Designing a minibinder against MraZ

This site on MraZ, a transcriptional regulator from Oscillospiraceae, poses a problem of mixed chemistry. Aromatic and aliphatic side chains lie close to glutamates and arginines, so a binder has to cover nonpolar surface while accommodating charges of both signs. All structures and outcomes here come from computation rather than measurement, and real binding may differ.

The target sequence is MQFNGYYDRTLDAKKRIVMPPKIRDMIGSKEFVVFCKPGENFLRIYRQEQWEEITNELLFVNDGVERTKLQRTIFLNSENCEMDSQSRVLLPTRFIEKAGITRDIVIIGVGQRAEIWAKDRFDEMMNENSEPVDFVLPF

The starting minibinder, 88 residues long, is GPASEEQIDADVRESVRVIRELRREYAGDSEEAAREFRHAVIRHLMKRLREAQARGDEALYRRLLRAARRRLRDDRRLQAILDFVFEL

Predicted structure:
């Protein structure tokens, strides 16, 4: 199952967004996970089952101090979210701030996940054709 | 510091060889065999990519990750894990 598409959305006065129907259908559940990976300035959306599989396998293969660092990174920077009956989701304030979202957002599907971007940051990223972002694991 | 092109090629071939060996070691149709394979590959790649990162060897890092993604392209769960942990 692959996430795809490009969707302009806005953050409403109550800090909610309307999930695009195709992204909602790809999630396949009211519940999902939002993750702001350290060093990134956008939000990742994962299906709940996928999130659990990824994180459980990563934690299992690490031990000691490295597992503890990974736990902190994963769970301090993620939030379990739920869509309401109108497919709206409340974004945590800390994620809105980290992603630099004021009002205009873009939701995209990129295969294995969806992403939520502040519109201006998304446009800048696309125009600059930037190098791949260096990934820094906190472990 | 950054390795020569020859050293990078050798390191990538070695990593591919290890992944190939792990696939044979954990061959089987059970969910347990698949999980053990994934864990072994993740452990291997995290070690190698951390080492490249610690040396600031971006070329080796990118080459290792690209080779791993290619060799593991049929494993959707591993691809999701690689995309979660590593970018490229």
């Amino acid at each position: 199952m692959q996430f795809n598409g490009y969707y302009d959305r806005t953050l409403d006065a109550k800090k909610r967004i309307v999930m695009p129907p195709k992204i909602r259908d790809m999630i396949g559940s009211k519940e999902f996970v939002v993750f702001c990976k350290p060093g990134e300035n956008f939000l990742r959306i994962y299906r709940q089952e996928q999130w659990e599989e990824i994180t459980n396998e990563l934690l299992f293969v690490n031990d000691g101090v490295e597992r503890t660092k990974l736990q902190r990174t994963i769970f301090l920077n993620s939030e379990n979210c739920e869509m309401d009956s109108q497919s709206r989701v409340l974004l945590p304030t800390r994620f809105i701030e980290k992603a630099g979202i004021t009002r205009d957002i873009v939701i995209i599907g990129v295969g294995q996940r969806a992403e939520i971007w502040a519109k201006d940051r998304f446009d800048e990223m696309m125009n600059e054709n930037s190098e791949p972002v260096d990934f820094v694991l906190p472990f | 510091g950054p390795a020569s092109e020859e050293q990078i090629d050798a390191d990538v071939r070695e990593s591919v060889r290890v992944i190939r060996e792990l696939r044979r070691e954990y061959a089987g149709d059970s969910e347990e065999a698949a999980r053990e394979f994934r864990h072994a590959v993740i452990r291997h790649l995290m070690k190698r990519l951390r080492e490249a990162q610690a040396r600031g060897d971006e070329a080796l890092y990118r080459r290792l990750l690209r080779a791993a993604r290619r060799r593991l392209r049929d494993d959707r769960r591993l691809q999701a894990i690689l995309d979660f942990v590593f970018e490229l």

The binder meets the target mainly through its helices 2 and 4. Each step mutates the incumbent, the best design so far, and is compared with it. Mutations are carried forward only when they produce a new incumbent.

In step 1, predicted binding remains comparable after R76K and L88R. Binder position 76, in helix 4, gives up a glancing contact with target Gln2, and the terminal Arg88 only grazes target Glu40. Binder Asp83 loses a backbone hydrogen bond to target Arg44 at no evident cost.

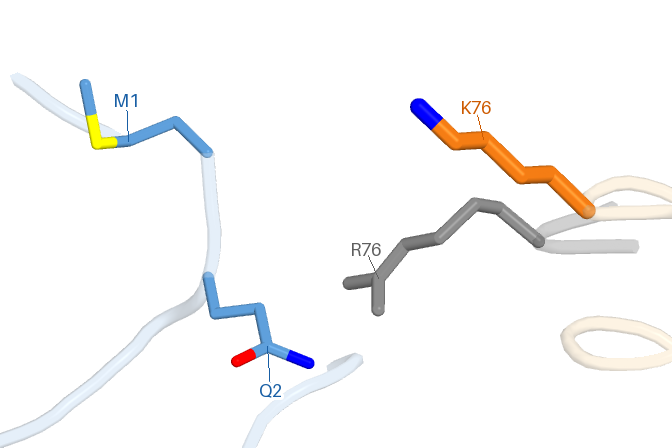
R76K is shown near target Met1 and Gln2, with the old side chain gray, the new one orange and target residues blue. Dashes in these pictures mark polar contacts in a single prediction; the description keeps to bonds found in a majority of the models.

In step 2, the V85I variant is predicted to bind no differently. Like valine, isoleucine at this helix 4 position rests against target Leu58 and makes a backbone hydrogen bond to target Lys37, although binder Phe84 loses its own bond to that lysine.

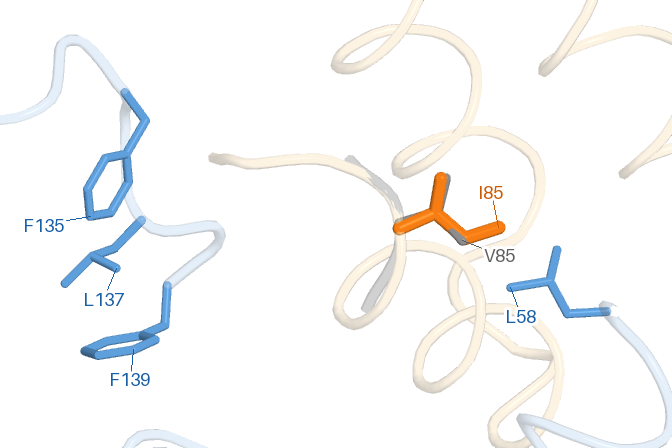
V85I is shown with target Leu58, Phe135, Leu137 and Phe139.

In step 3, the sequence containing R77H binds with unchanged tightness in the model. Binder Arg77, in helix 4, forms salt bridges with target Glu53 and Glu57, whereas histidine lies against Glu53 and hydrogen-bonds to it. Those salt bridges seem replaceable.

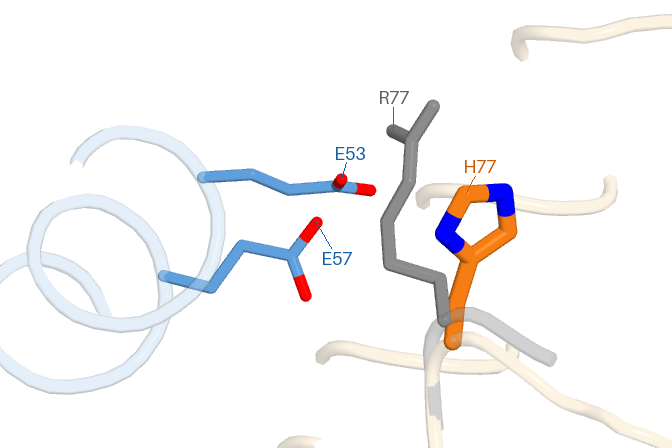
R77H is shown with target Glu53 and Glu57.

In step 4, L88Q is a predicted gain for binding and gives a new incumbent. Neither side chain at the binder's last position keeps a lasting contact with the target, so the contacts do not explain the gain.

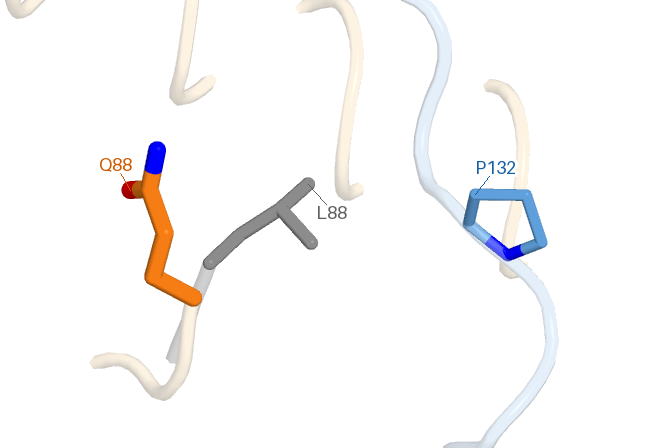
L88Q is shown with target Pro132.

In step 5, computed binding deteriorates sharply after R38Q and F84E. In the incumbent, Arg38 of helix 2 pairs with target Glu57, and Phe84 of helix 4 nestles among target Phe35, Tyr46, Trp51, Ile54, Leu58 and Ile74. The variant cannot be placed reliably on the target. A carboxylate plausibly suits that hydrophobic pocket poorly, but either mutation could contribute.

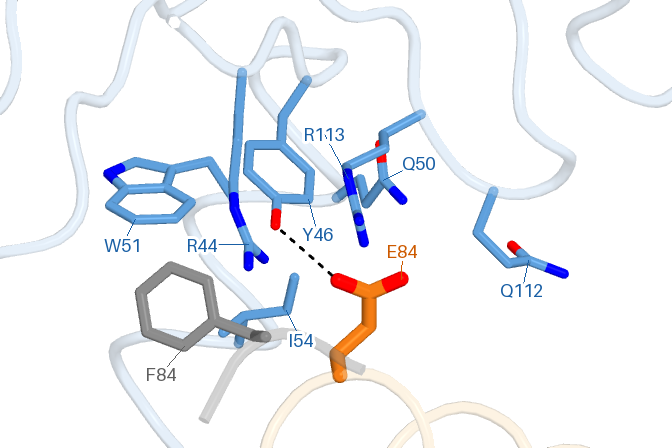
F84E is shown with nearby target residues, including Arg44, Tyr46, Trp51 and Ile54.

In step 6, the variant with A80F and F86Y is expected to bind more weakly. In helix 4, binder Ala80 touches target Ile54 and makes a backbone hydrogen bond to target Gln112. Phenylalanine instead leans on target Gln50 and Gln112, perhaps being too bulky for the original spot. Binder position 86 brushes target Lys37 either way, though its share of the loss is unknown.

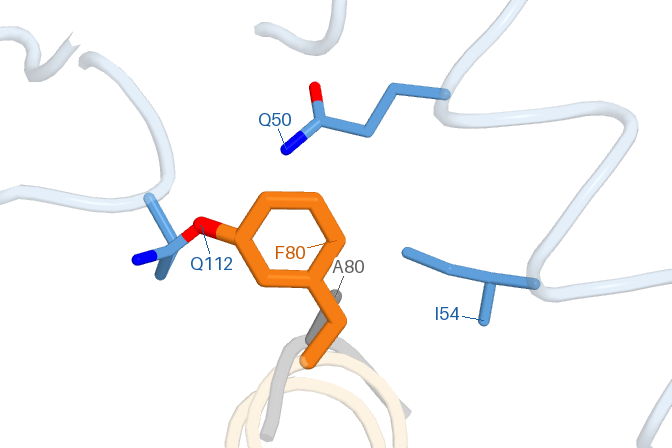
A80F is shown with target Gln50, Ile54 and Gln112.

In step 7, the sequence containing V85A is predicted to bind about as tightly. Alanine retains the contact with target Leu58 and the backbone hydrogen bond to target Lys37, so a branched side chain appears unnecessary.

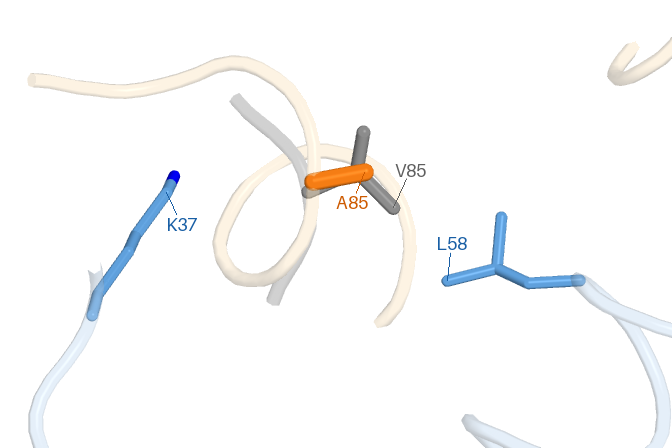
V85A is shown with target Lys37 and Leu58.

In step 8, I42L with R50H is a non-event for modelled binding. Both lie in binder helix 2. Leucine takes over isoleucine's contact with target Val61, while histidine drops the arginine's hydrogen bond to target Asn62.

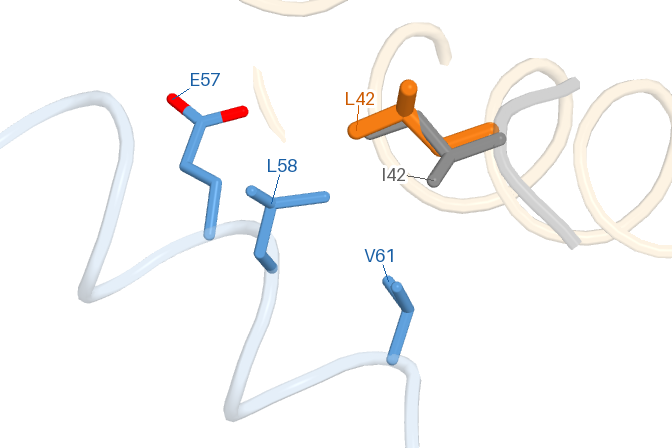
I42L is shown with target Glu57, Leu58 and Val61.

In step 9, predicted binding remains comparable after R50N and A80N. Binder position 50 again lets go of target Asn62, while binder Asn80 touches target Ile54 and hydrogen-bonds to target Gln112. Contacts elsewhere come and go, possibly offsetting one another.

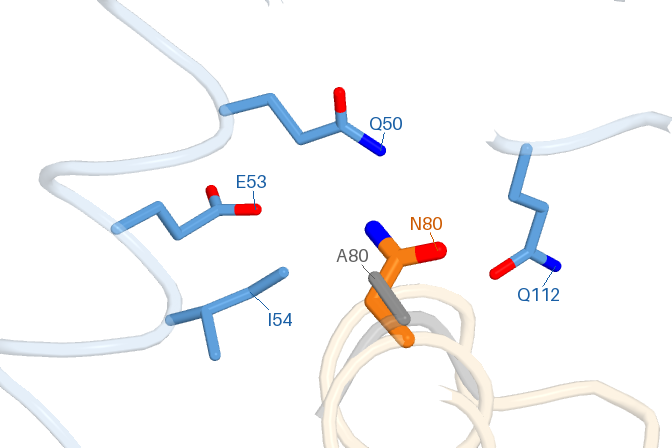
A80N is shown with target Gln50, Glu53, Ile54 and Gln112.

In step 10, the variant with R77L and V85A is computed to bind more strongly and becomes the incumbent. Binder position 77 trades a salt bridge with target Glu57 for packing against target Glu53 and Glu57, while Ala85 keeps valine's contacts. Since V85A alone is neutral on the same incumbent, R77L probably drives the gain. Glutamate has methylene groups beneath its charge, and leucine may profit from covering them.

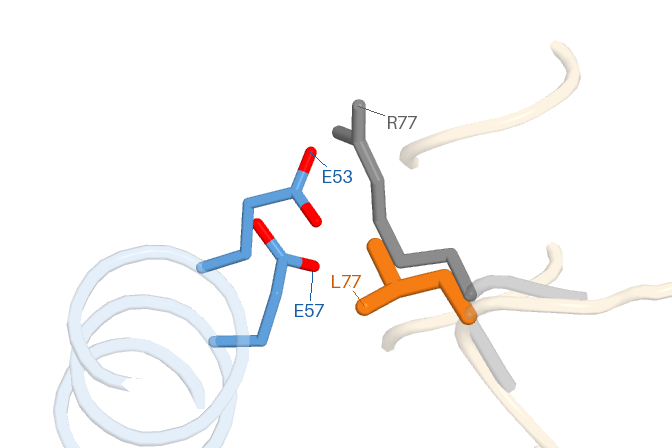
R77L is shown with target Glu53 and Glu57.

In step 11, the sequence containing F84E and F86Q is predicted to bind far more loosely. No trustworthy arrangement of the complex emerges. Binder Phe84 fills the hydrophobic pocket in the incumbent, while Phe86 only skims target Lys37, which makes F84E the likelier cause without isolating it.

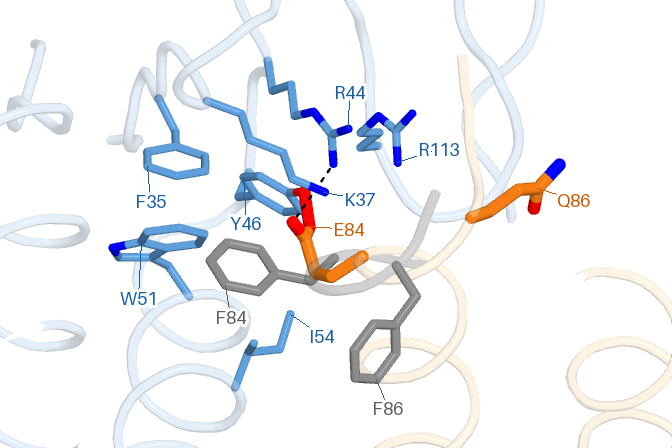
F84E and F86Q are shown with target residues including Phe35, Lys37, Tyr46 and Trp51.

In step 12, I81N is a large loss for predicted binding. Binder Ile81, in helix 4, spans Ile54, Glu57 and Leu58 on a target helix, but asparagine reaches only Ile54. A polar amide on this largely nonpolar surface probably sheds water without finding good partners in return.

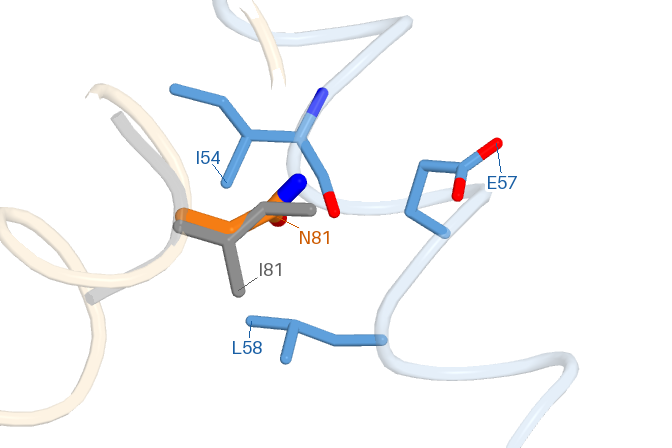
I81N is shown with target Ile54, Glu57 and Leu58.

In step 13, modelled binding improves after I42L alone, and the variant becomes the incumbent. Both isomers touch target Val61, and binder Ile81 slips off target Leu58, so the contacts offer no clear reason. The neutral result in step 8 may reflect the accompanying R50H or the earlier background.

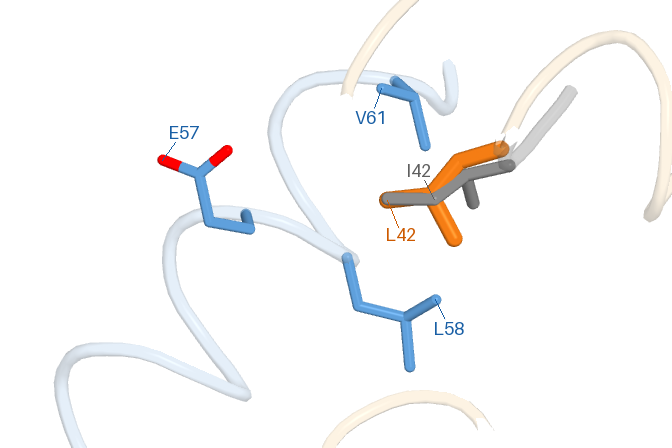
I42L is shown beside target Glu57, Leu58 and Val61.

In step 14, the variant with M46Q and D75N is expected to bind no differently. In helix 2, binder Met46 lies against target Leu58 and Asn62, and glutamine substitutes a hydrogen bond to Asn62, apparently an even exchange. Binder loop position 75 has no stable contact in either form.

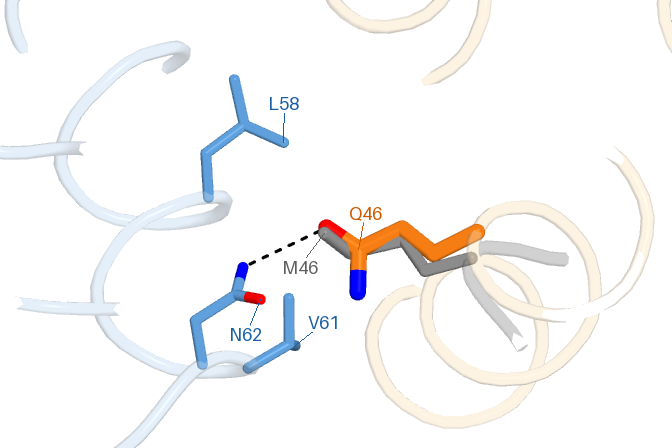
M46Q is shown with target Leu58, Val61 and Asn62.

In step 15, the sequence containing R35K binds with unchanged tightness in the prediction. This helix 2 position keeps its positive charge and remains at the fringe of target Glu57.

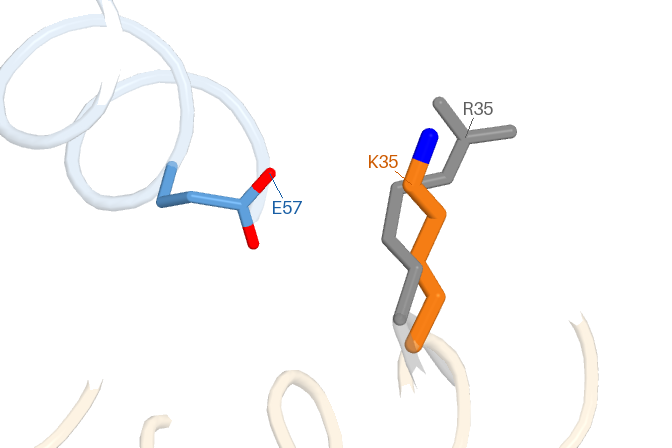
R35K is shown with target Glu57.

In step 16, H39G is a loss for computed binding. Binder His39, in helix 2, hydrogen-bonds to target Glu57 and covers target Phe60 and Val61, whereas glycine scarcely reaches this surface. The missing side chain is the likely cause, and glycine may also destabilize the helix.

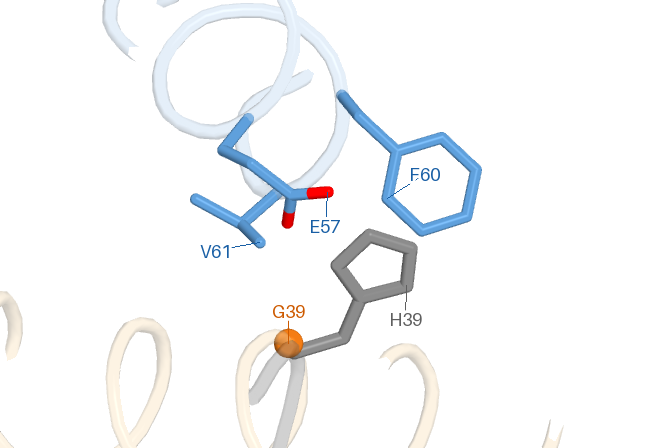
H39G is shown with target Glu57, Phe60 and Val61.

In step 17, predicted binding improves after H39R and M46Q, and both pass into the new incumbent. Binder Arg39 lies along target Glu57, Phe60 and Val61 and forms a salt bridge with the glutamate, while binder Gln46 again hydrogen-bonds to target Asn62. Arginine's aliphatic stem and charged tip seem well matched to this patch. The neutral step 14 points toward H39R as the source, but neither mutation is tested alone.

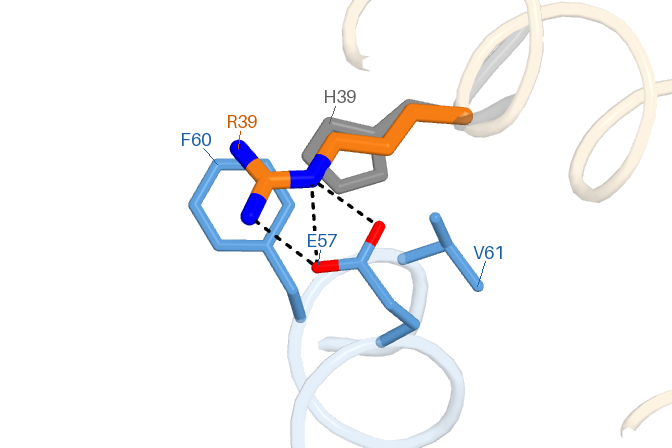
H39R is shown with target Glu57, Phe60 and Val61.

In step 18, the variant with F84E alone is predicted to bind more weakly. The glutamate forms salt bridges with target Arg44 and Arg113 and a hydrogen bond to target Tyr46, but loses the ring's contacts with target Phe35, Trp51, Leu58 and Ile74. The new polar interactions apparently cannot repay the lost hydrophobic burial.

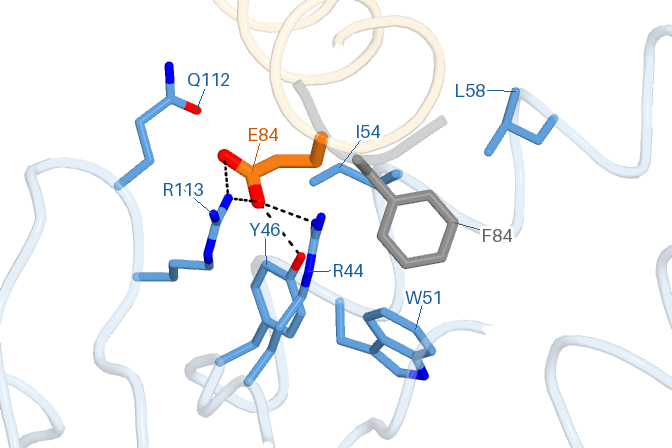
F84E is shown with target residues including Arg44, Tyr46, Ile54 and Arg113.

In step 19, R76P with Q79M makes no appreciable difference to modelled binding. In binder helix 4, position 76 loses faint contacts with target Met1 and Gln112, and position 79 just brushes Gln112 before and after. Proline may be tolerated because it falls at the start of the helix.

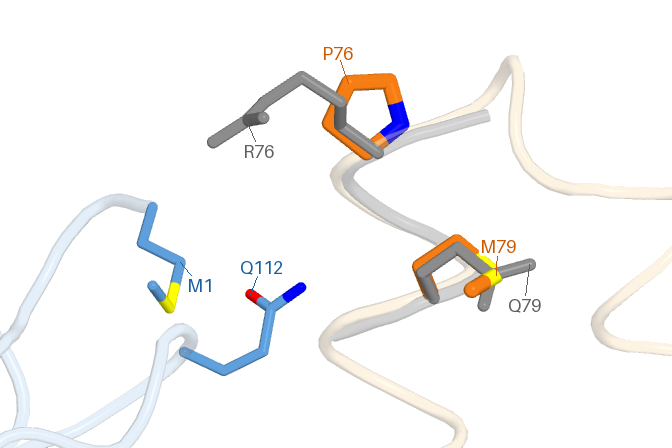
R76P and Q79M are shown with target Met1 and Gln112.

The best design overall is the incumbent from step 17, which carries H39R, I42L, M46Q, R77L, V85A and L88Q. It is predicted to bind far better than the start, with a confidently modelled interface.

Its sequence is GPASEEQIDADVRESVRVIRELRREYAGDSEEAAREFRRAVLRHLQKRLREAQARGDEALYRRLLRAARRRLRDDRLLQAILDFAFEQ

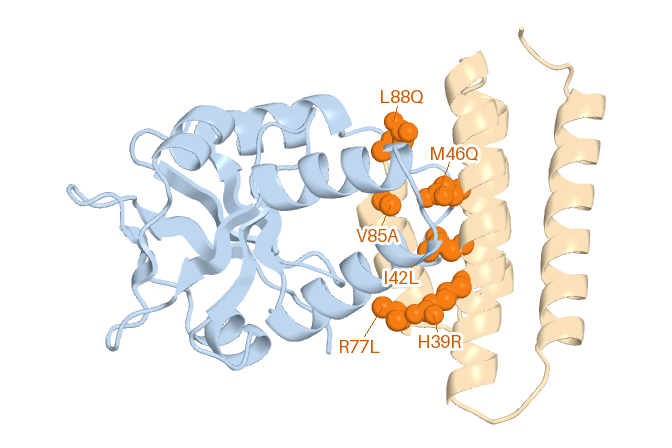
The final complex is shown with the target pale blue, the binder pale orange and side chains that differ from the start as orange spheres.

The predictions favor a hydrophobic anchor on binder helix 4, with Phe84 in the pocket lined by target Phe35, Tyr46, Trp51, Ile54, Leu58 and Ile74, and Ile81 against the target helix. Nearby, they favor leucine at binder position 77, beside target Glu53, while alanine suffices at 80 and 85.

On binder helix 2, they favor a residue at 39 that both covers target Phe60 and Val61 and offers a polar partner to target Glu57, as arginine does, together with leucine at 42. Binder Arg38 and Asp83 add salt bridges to target Glu57 and Arg113, respectively, though their separate worth is untested. Binder positions 35, 46, 50, 75, 76 and 79 appear tolerant of the changes tried. The predictions argue against polar or charged replacements at 81 and 84, glycine at 39 and, less certainly, a bulky ring at 80.